# A nanobody against an adaptor protein from unclassified Nitrospirota

Target, possibly one domain of the adaptor protein: MPTEITTTGTDTGLDARVIVFNCECHTYQQVIALFCQYIPGMTSSKAFELAWEIDHDGEAVVFAGPLKQAEEIAAKLAGGGLRVAVQ

Starting nanobody, numbered sequentially along its chain: QVKLQQSGGGLVQPGGSLRLSCAASESIDGMYVEGWYRQAPGNQRELVATIFFNGRTNYADSVKGRFTISRDNAKNTVYLQMNNLEPGDTAVYYCNLFVVESPTSADDYWGQGTQVTVSS

The predicted pose of the binder on its target:
Amino acid sequence: MPTEITTTGTDTGLDARVIVFNCECHTYQQVIALFCQYIPGMTSSKAFELAWEIDHDGEAVVFAGPLKQAEEIAAKLAGGGLRVAVQ
Amino acid sequence: QVKLQQSGGGLVQPGGSLRLSCAASESIDGMYVEGWYRQAPGNQRELVATIFFNGRTNYADSVKGRFTISRDNAKNTVYLQMNNLEPGDTAVYYCNLFVVESPTSADDYWGQGTQVTVSS
């Protein structure tokens, strides 16, 4: 049986990614607050970096982990008015 | 109002080095990112390097390994050390400061620009 190169996840299961897109609909402070409120382990410093990335690159991955958790986070961020996808 | 004063540009031969400086008129409260942009004639302005208030840096691929951004907090000054300069680095360089200071505002400040010319 040949050895396969494992496609990566960093958790004990397959990682899903929560992606937030730029929409010009929120201030930095609003985005930072939503990220800190709903994303586990988020700091205001990291949230600012992500907000800057979204503003300048158009999108950022803000969470990676189990699909069910990613869906829950995405729903909360979308409820705050952010444009969000789970991949 | 924060004002940004640039210095350090000029004419240099390929392979040479320059250090750009950008002094802010006052210390910065809040979360901020400082950066260097450049614009060659006929081109759009492009991001060269950034430094966040927590010290994290990022670089454009075209300058990685050759340019270094740094900050002296005591002088409210950001630097761009440019080594191994190439003709393609010829541009007007602008420093930028983006600050989130209050719940409802963010401020964007630009320096006046300084010419860097790399020519034999």
């Amino acid at each position: 049986m040949p050895t396969e190169i494992t496609t990566t996840g960093t958790d004990t299961g397959l990682d899903a990614r929560v992606i937030v897109f730029n929409c010009e609909c929120h201030t930095y402070q609003q985005v930072i607050a939503l990220f800190c409120q709903y994303i586990p382990g988020m700091t205001s410093s990291k949230a600012f970096e992500l907000a800057w990335e979204i503003d300048h690159d158009g999108e950022a991955v803000v969470f990676a982990g189990p699909l069910k958790q990613a869906e829950e986070i995405a729903a909360k961020l979308a409820g705050g008015g952010l444009r969000v996808a789970v991949q | 109002q924060v004002k940004l004063q640039q210095s350090g540009g000029g004419l240099v031969q390929p392979g040479g080095s320059l250090r750009l400086s950008c002094a802010a008129s006052e210390s910065i409260d809040g979360m901020y990112v400082e950066g260097w942009y450049r614009q060659a004639p006929g081109n759009q302005r492009e991001l060269v390097a950034t430094i966040f208030f927590n010290g994290r840096t990022n670089y454009a691929d075209s300058v990685k390994g050759r340019f270094t951004i740094s900050r002296d907090n005591a002088k409210n000054t950001v630097y761009l050390q440019m080594n191994n300069l190439e003709p393609g680095d010829t541009a007007v360089y602008y420093c930028n400061l983006f600050v989130v200071e209050s719940p409802t505002s963010a401020d964007d400040y630009w320096g006046q620009g300084t010419q860097v010319t790399v020519s034999s």

All structures and binding effects described here were computed, and none should be taken as an experimental result.

## Step 1: phenylalanine 98 to tryptophan, proline 103 to methionine

These replacements yielded a binder predicted to grip the target less firmly than the starting design. In the binder's CDR3, Phe98 had packed against target Tyr28, Phe48 and Trp52, while Pro103 only grazed target Thr27 and Gln29. The variant could not be placed reliably. Tryptophan may have been too bulky for that aromatic cluster.

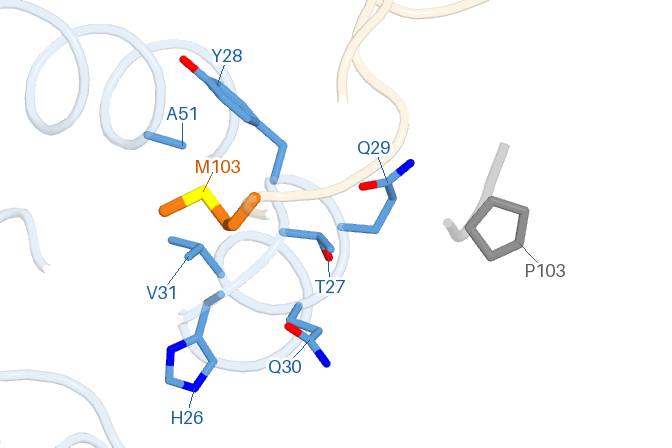
Proline 103 to methionine, overlaid on the earlier pose near target Thr27 and Gln29, with the old side chain gray, the new one orange and target residues blue. Only one of the repeated predictions is pictured each time, with dashes for its possible hydrogen bonds; the text counts only contacts that most of the models share.

## Step 2: phenylalanine 53 to threonine, phenylalanine 98 to tyrosine

In the model, this pair appeared detrimental to binding. The binder's Phe53, in CDR2, had rested on target Ser45 and Phe48. No dependable pose emerged, but tyrosine at 98 might have pushed a hydroxyl among the target's rings without a hydrogen-bonding partner.

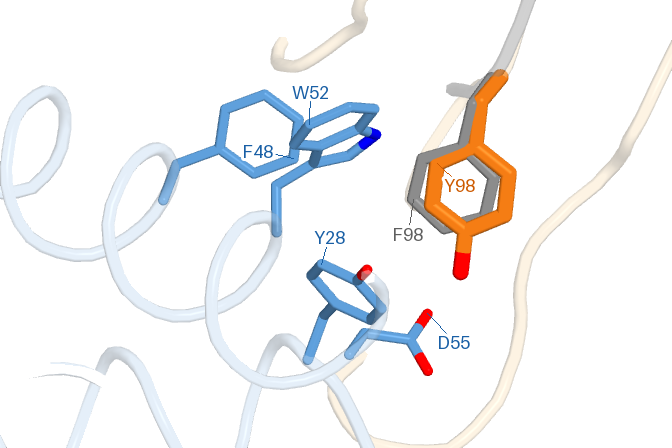
Phenylalanine 98 to tyrosine, overlaid on the earlier pose beside target Tyr28, Phe48 and Trp52.

## Step 3: phenylalanine 53 to tryptophan, arginine 56 to lysine

These replacements were expected to weaken binding. The binder's Arg56, also in CDR2, had formed a salt bridge with target Glu49 while lying near the similarly charged target Lys46. Lysine preserved the charge and tryptophan enlarged the ring at 53, but the uncertain complex left the cause unresolved.

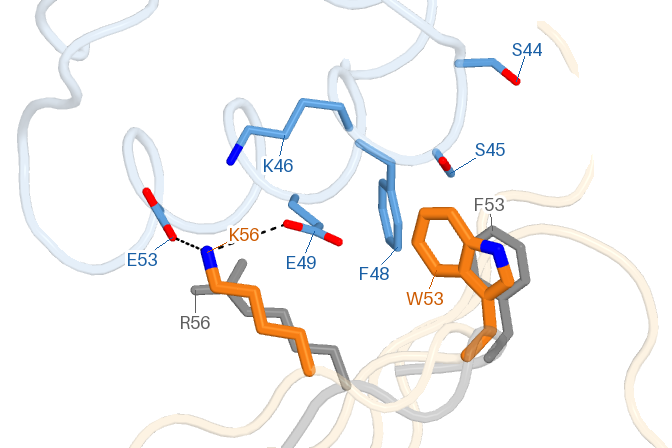
Phenylalanine 53 to tryptophan and arginine 56 to lysine, with target Ser45, Lys46, Phe48 and Glu49.

## Step 4: threonine 50 to leucine, valine 100 to aspartate

The resulting binder had a looser predicted grip than the best design so far. Its Thr50 had packed on target Trp52, and Val100 on target Tyr28, Gln29 and Phe48. The new contacts were uncertain, although burying a carboxylate against two aromatic rings would plausibly have been costly.

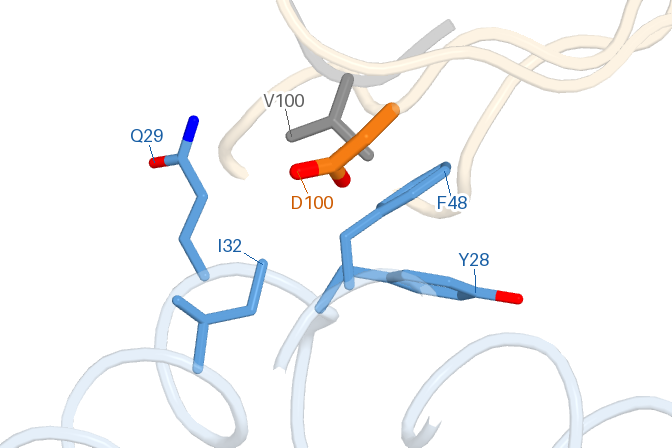
Valine 100 to aspartate, with target Tyr28, Gln29 and Phe48.

## Step 5: phenylalanine 52 to proline, proline 103 to isoleucine

This combination appeared harmful to predicted binding. The binder's Phe52 had spanned target Phe48, Glu49 and Trp52, whereas Pro103 was peripheral. No convincing pose was found. Proline at 52 removed a broad packing surface and may also have distorted the CDR2 backbone.

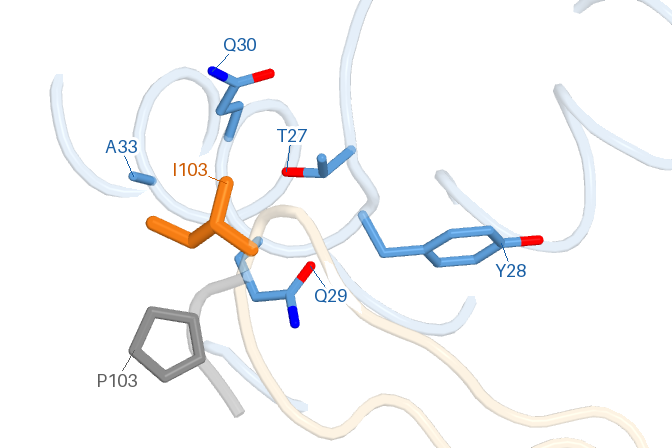
Proline 103 to isoleucine, overlaid on the earlier pose near target Thr27 and Gln29.

## Step 6: methionine 31 to tyrosine, threonine 104 to glutamine, serine 105 to threonine

Weaker binding was expected from these replacements. The binder's Met31, in CDR1, had packed against target Ser44 and Phe48. Its Thr104 had brushed target Gln29, with which Ser105 shared a backbone hydrogen bond. The variant's placement was unreliable, perhaps because a rigid ring fitted poorly where methionine had been.

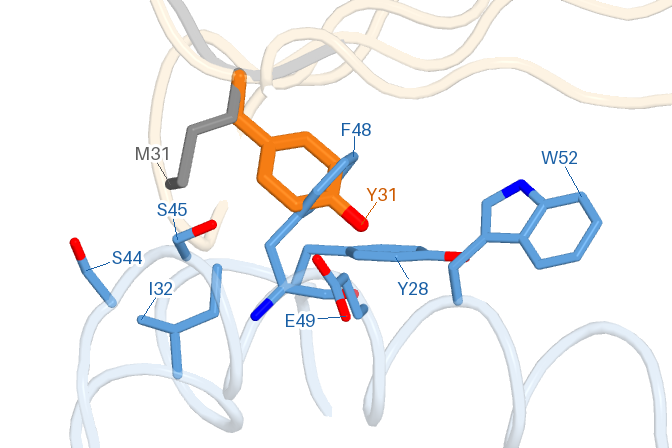
Methionine 31 to tyrosine, overlaid on the earlier pose beside target Ser44 and Phe48.

## Step 7: tyrosine 32 to valine, phenylalanine 53 to threonine

This pair gave a binder modelled as holding the target less firmly. Its Tyr32 had scarcely reached target Phe48, on which Phe53 had packed. Two rings gave way to small branched side chains, and without a trustworthy pose neither replacement could be singled out.

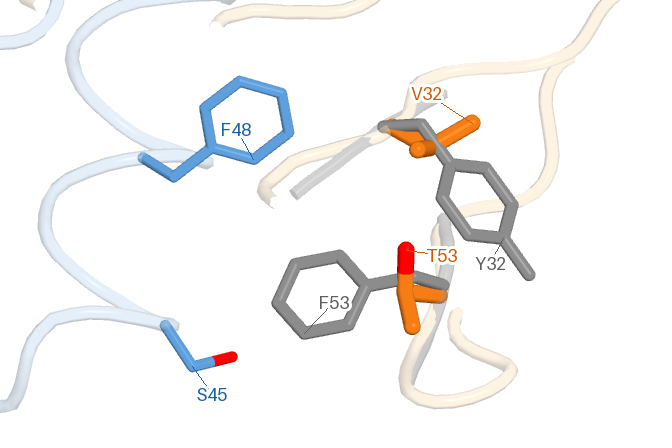
Tyrosine 32 to valine and phenylalanine 53 to threonine, overlaid on the earlier pose near target Ser45 and Phe48.

## Step 8: threonine 50 to arginine, phenylalanine 52 to serine

These replacements appeared unfavorable for binding in the predictions. Both original binder residues had lain against target Trp52. The model could not settle on a complex, possibly because serine left that ring exposed while arginine brought a long, charged chain into a snug site.

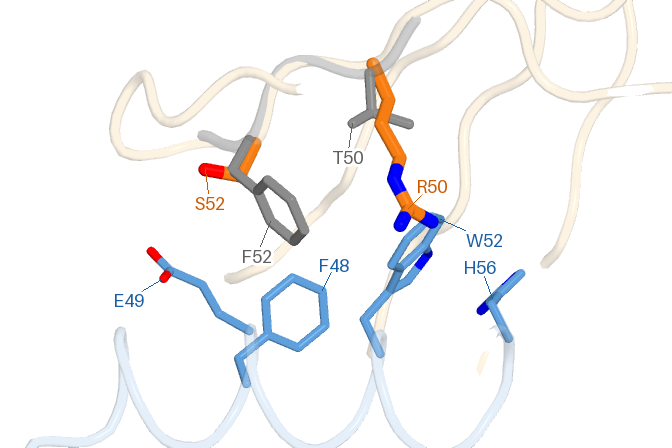
Threonine 50 to arginine and phenylalanine 52 to serine, overlaid on the earlier pose beside target Phe48 and Trp52.

## Step 9: threonine 50 to methionine, phenylalanine 52 to methionine

The two methionines were expected to weaken binding. They offered nonpolar surface to target Trp52, yet the pose was again uncertain. This suggested that shape mattered here as well as hydrophobicity, since flexible chains imitate a flat ring and a compact threonine poorly.

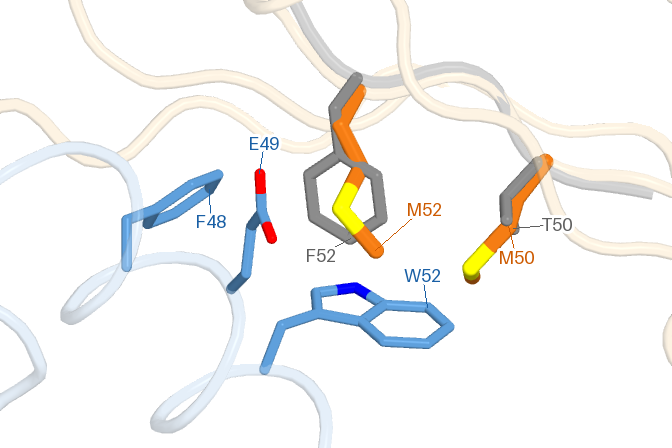
Threonine 50 and phenylalanine 52 to methionine, overlaid on the earlier pose beside target Phe48, Glu49 and Trp52.

## Step 10: phenylalanine 53 to leucine, threonine 104 to serine, serine 105 to asparagine

These replacements yielded a looser predicted grip than that of the best design so far, still the starting nanobody. Leucine kept binder position 53 nonpolar, and the backbone bond from 105 to target Gln29 need not have required serine. With no reliable complex, the contacts did not explain the loss.

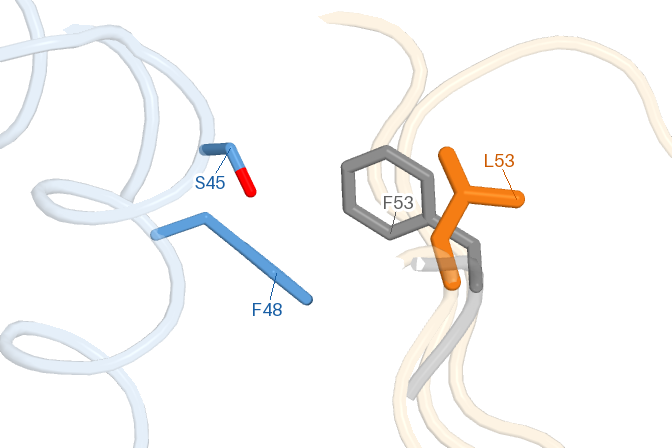
Phenylalanine 53 to leucine, overlaid on the earlier pose near target Ser45 and Phe48.

## Step 11: methionine 31 to leucine, asparagine 54 to serine

In the model, this pair appeared beneficial to binding, and both replacements were carried forward. The binder's Leu31 retained the packing on target Ser44 and Phe48. Its Asn54 had hydrogen-bonded to target Ser45 and Glu49, whereas Ser54 bonded only to Glu49. Binder Phe53 also lost touch with target Phe48. The gain therefore came without added contacts, perhaps because the less flexible leucine or smaller serine fitted more comfortably.

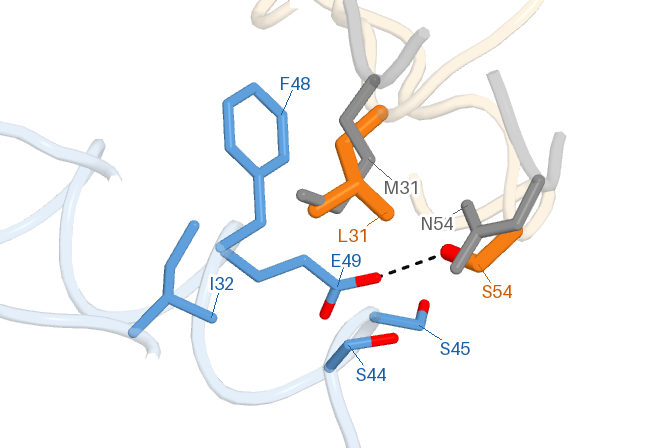
Methionine 31 to leucine and asparagine 54 to serine, with target Ser44, Ser45, Phe48 and Glu49.

## Step 12: valine 33 to tryptophan, proline 103 to serine

These replacements were expected to weaken binding greatly and were discarded. The binder's Val33, in CDR1, had nestled against target Phe48 and Trp52, while Pro103 only skimmed target Gln29. No credible pose remained, probably because tryptophan needed far more room than those rings allowed.

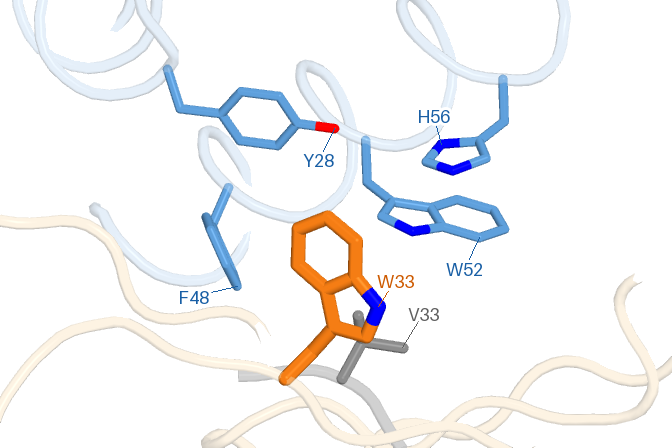
Valine 33 to tryptophan, with target Phe48 and Trp52.

## Step 13: arginine 56 to lysine, valine 100 to isoleucine, serine 105 to arginine

This set yielded a binder predicted to grip more firmly, which became the best design so far. Its Lys56 still packed on target Glu49 and lay near target Lys46, but lacked the salt bridges that arginine had by then made with target Glu49 and Glu53. Binder Ile100 kept valine's contacts with target Tyr28, Gln29 and Phe48, and Arg105 preserved the backbone bond to Gln29. Isoleucine's extra carbon may have filled the site better, though its contribution was not isolated.

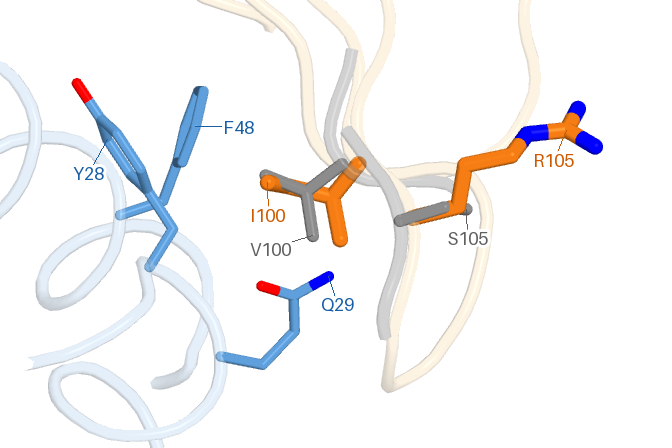
Valine 100 to isoleucine and serine 105 to arginine, with target Tyr28, Gln29 and Phe48.

## Step 14: glutamate 34 to methionine, proline 103 to alanine, aspartate 108 to asparagine

These replacements appeared to help predicted binding and were retained. Binder positions 34 and 108 made no persistent target contact before or after, and Ala103 grazed target Gln29 as proline had. The contacts did not account for the gain. Removing two negative charges or relaxing CDR3 might have acted indirectly.

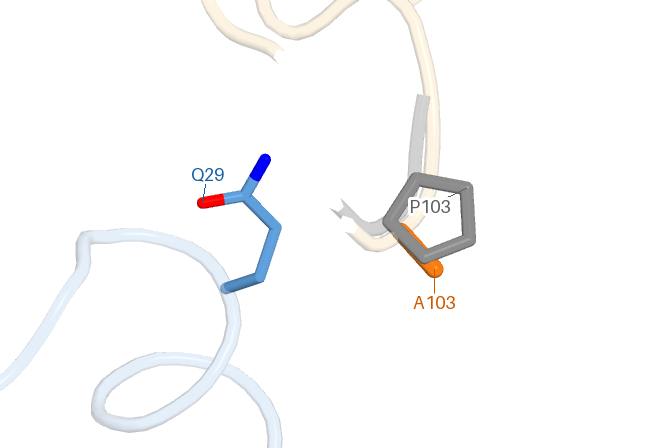
Proline 103 to alanine, with target Gln29.

## Step 15: tyrosine 32 to alanine, phenylalanine 53 to methionine, isoleucine 100 to alanine

This set was expected to weaken binding and was not kept. The binder's Ala32 remained marginal to target Phe48, while Met53 lost the contact with target Ser45. Its Ala100 still met target Tyr28 and Phe48 but no longer packed on Gln29. Binder residues 100 and 101 gained backbone hydrogen bonds to target Gln29, and Phe98 regained contact with target Trp52, yet these apparently did not offset the lost side-chain bulk.

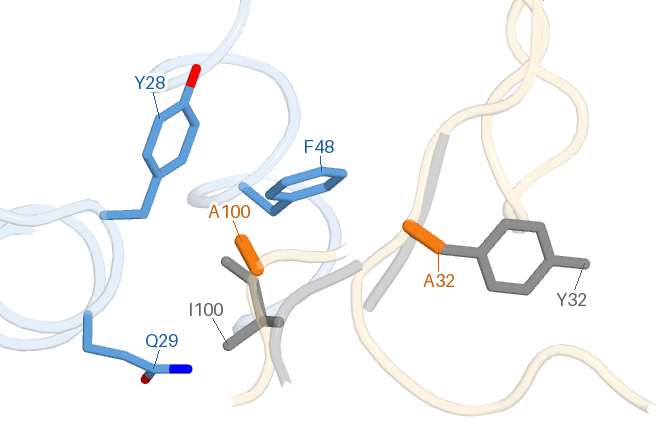
Isoleucine 100 and tyrosine 32 to alanine, with target Tyr28, Gln29 and Phe48.

## Step 16: phenylalanine 52 to histidine, phenylalanine 98 to leucine, serine 102 to asparagine

The resulting binder was predicted to grip far less firmly than the best design so far, which was therefore unchanged. Both phenylalanines had packed on target Phe48, and binder Ser102 had made a backbone hydrogen bond to target Gln29. The pose became unreliable, plausibly because polar histidine and nonaromatic leucine together disrupted the cluster of rings.

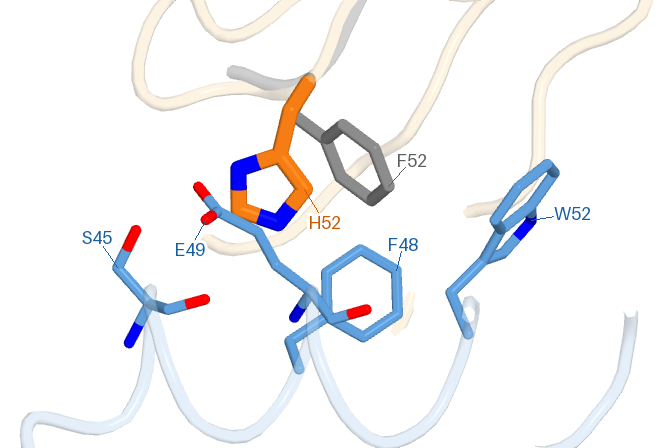
Phenylalanine 52 to histidine, overlaid on the earlier pose beside target Phe48, Glu49 and Trp52.

## Step 17: phenylalanine 53 to tyrosine, serine 54 to proline, serine 102 to threonine

In the model, these replacements appeared severely detrimental to binding and were dropped. The binder's Phe53 had touched target Ser45, and its two serines had bonded to target Glu49 and Gln29. No dependable complex formed. Proline could not donate the hydrogen bond to Glu49 and may have bent CDR2.

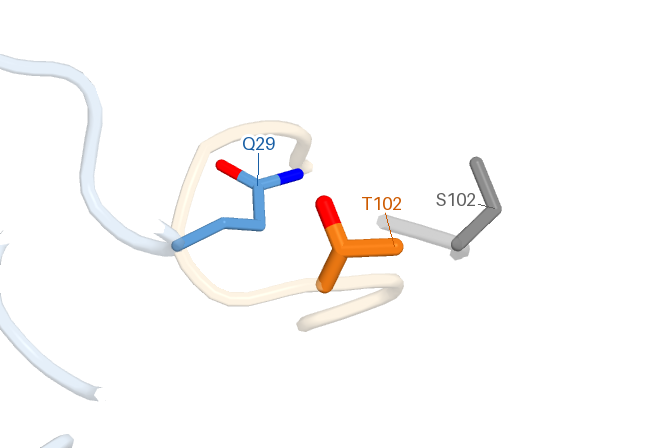
Serine 102 to threonine, overlaid on the earlier pose beside target Gln29.

## Step 18: valine 33 to alanine, phenylalanine 53 to aspartate

This pair was expected to improve binding and was carried forward. The binder's Ala33 still packed on target Phe48 and Trp52, while Asp53 hydrogen-bonded to target Ser45, which phenylalanine had merely touched. Binder Leu31 also reached target Ser45. In the nanobody framework, Tyr37 gained a hydrogen bond to target His56, and Leu47 packed against that histidine. The smaller residue at 33 may have let the surfaces settle closer, although the credit could not be divided.

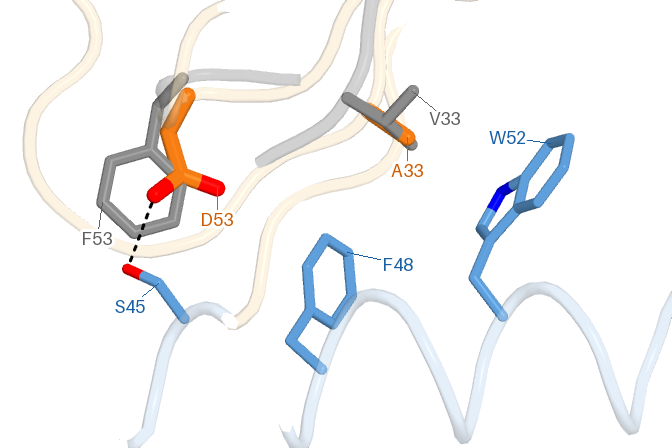
Valine 33 to alanine and phenylalanine 53 to aspartate, with target Ser45, Phe48 and Trp52.

## Step 19: tyrosine 32 to leucine, serine 54 to glycine, asparagine 58 to serine

These replacements yielded a binder with a looser predicted grip and were discarded. Its residue 32 still only brushed target Phe48, and 58 remained without a steady contact. Glycine at 54 lost the hydrogen bond to target Glu49, and binder Leu31 and Asp53 both lost hold of target Ser45. The serine may thus have helped steady the neighboring contacts.

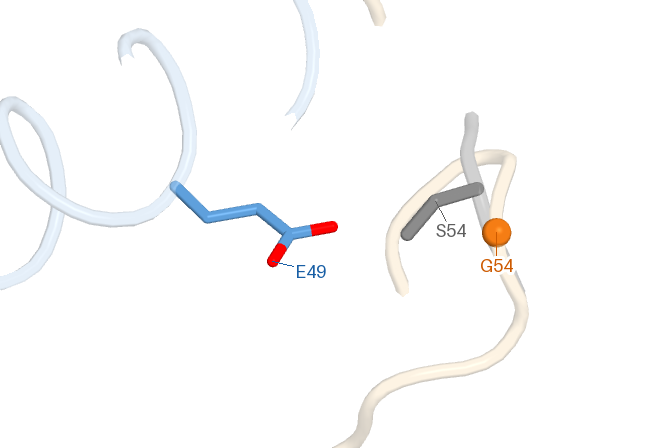
Serine 54 to glycine, with target Glu49.

## The final design and the target's preferences

The best design overall came from step 18 and combined the replacements of steps 11, 13, 14 and 18. It had a confidently modelled interface and was predicted to bind far better than the starting nanobody.

Final sequence: QVKLQQSGGGLVQPGGSLRLSCAASESIDGLYAMGWYRQAPGNQRELVATIFDSGKTNYADSVKGRFTISRDNAKNTVYLQMNNLEPGDTAVYYCNLFVIESATRADNYWGQGTQVTVSS

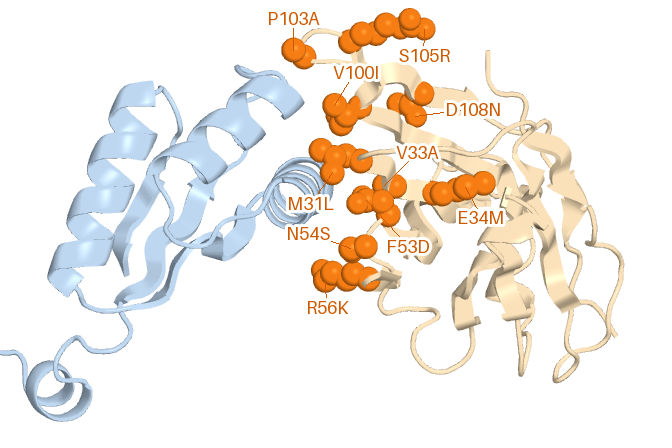
The final complex, with the target pale blue, the binder pale orange and side chains that differ from the start as orange spheres.

The predictions favored close nonpolar packing around the target's helical Tyr28, Phe48 and Trp52. The binder supplied phenylalanines at 52 and 98, medium-sized aliphatic residues at 31 and 100, and small residues at 33 and 50.

Around this core, the favored design had short polar side chains at 53 and 54 for target Ser45 and Glu49, and Lys56 resting on Glu49. The binder's backbone at 102 and 105 held target Gln29, while framework Tyr37 and Leu47 met target His56.

Because replacements always came in groups, the cautions were inferences. The predictions disfavored variants that replaced binder Phe52, Phe98 or Thr50, put a large ring at 31 or 33, placed aspartate or alanine at 100, or removed the hydrogen-bonding side chain at 54.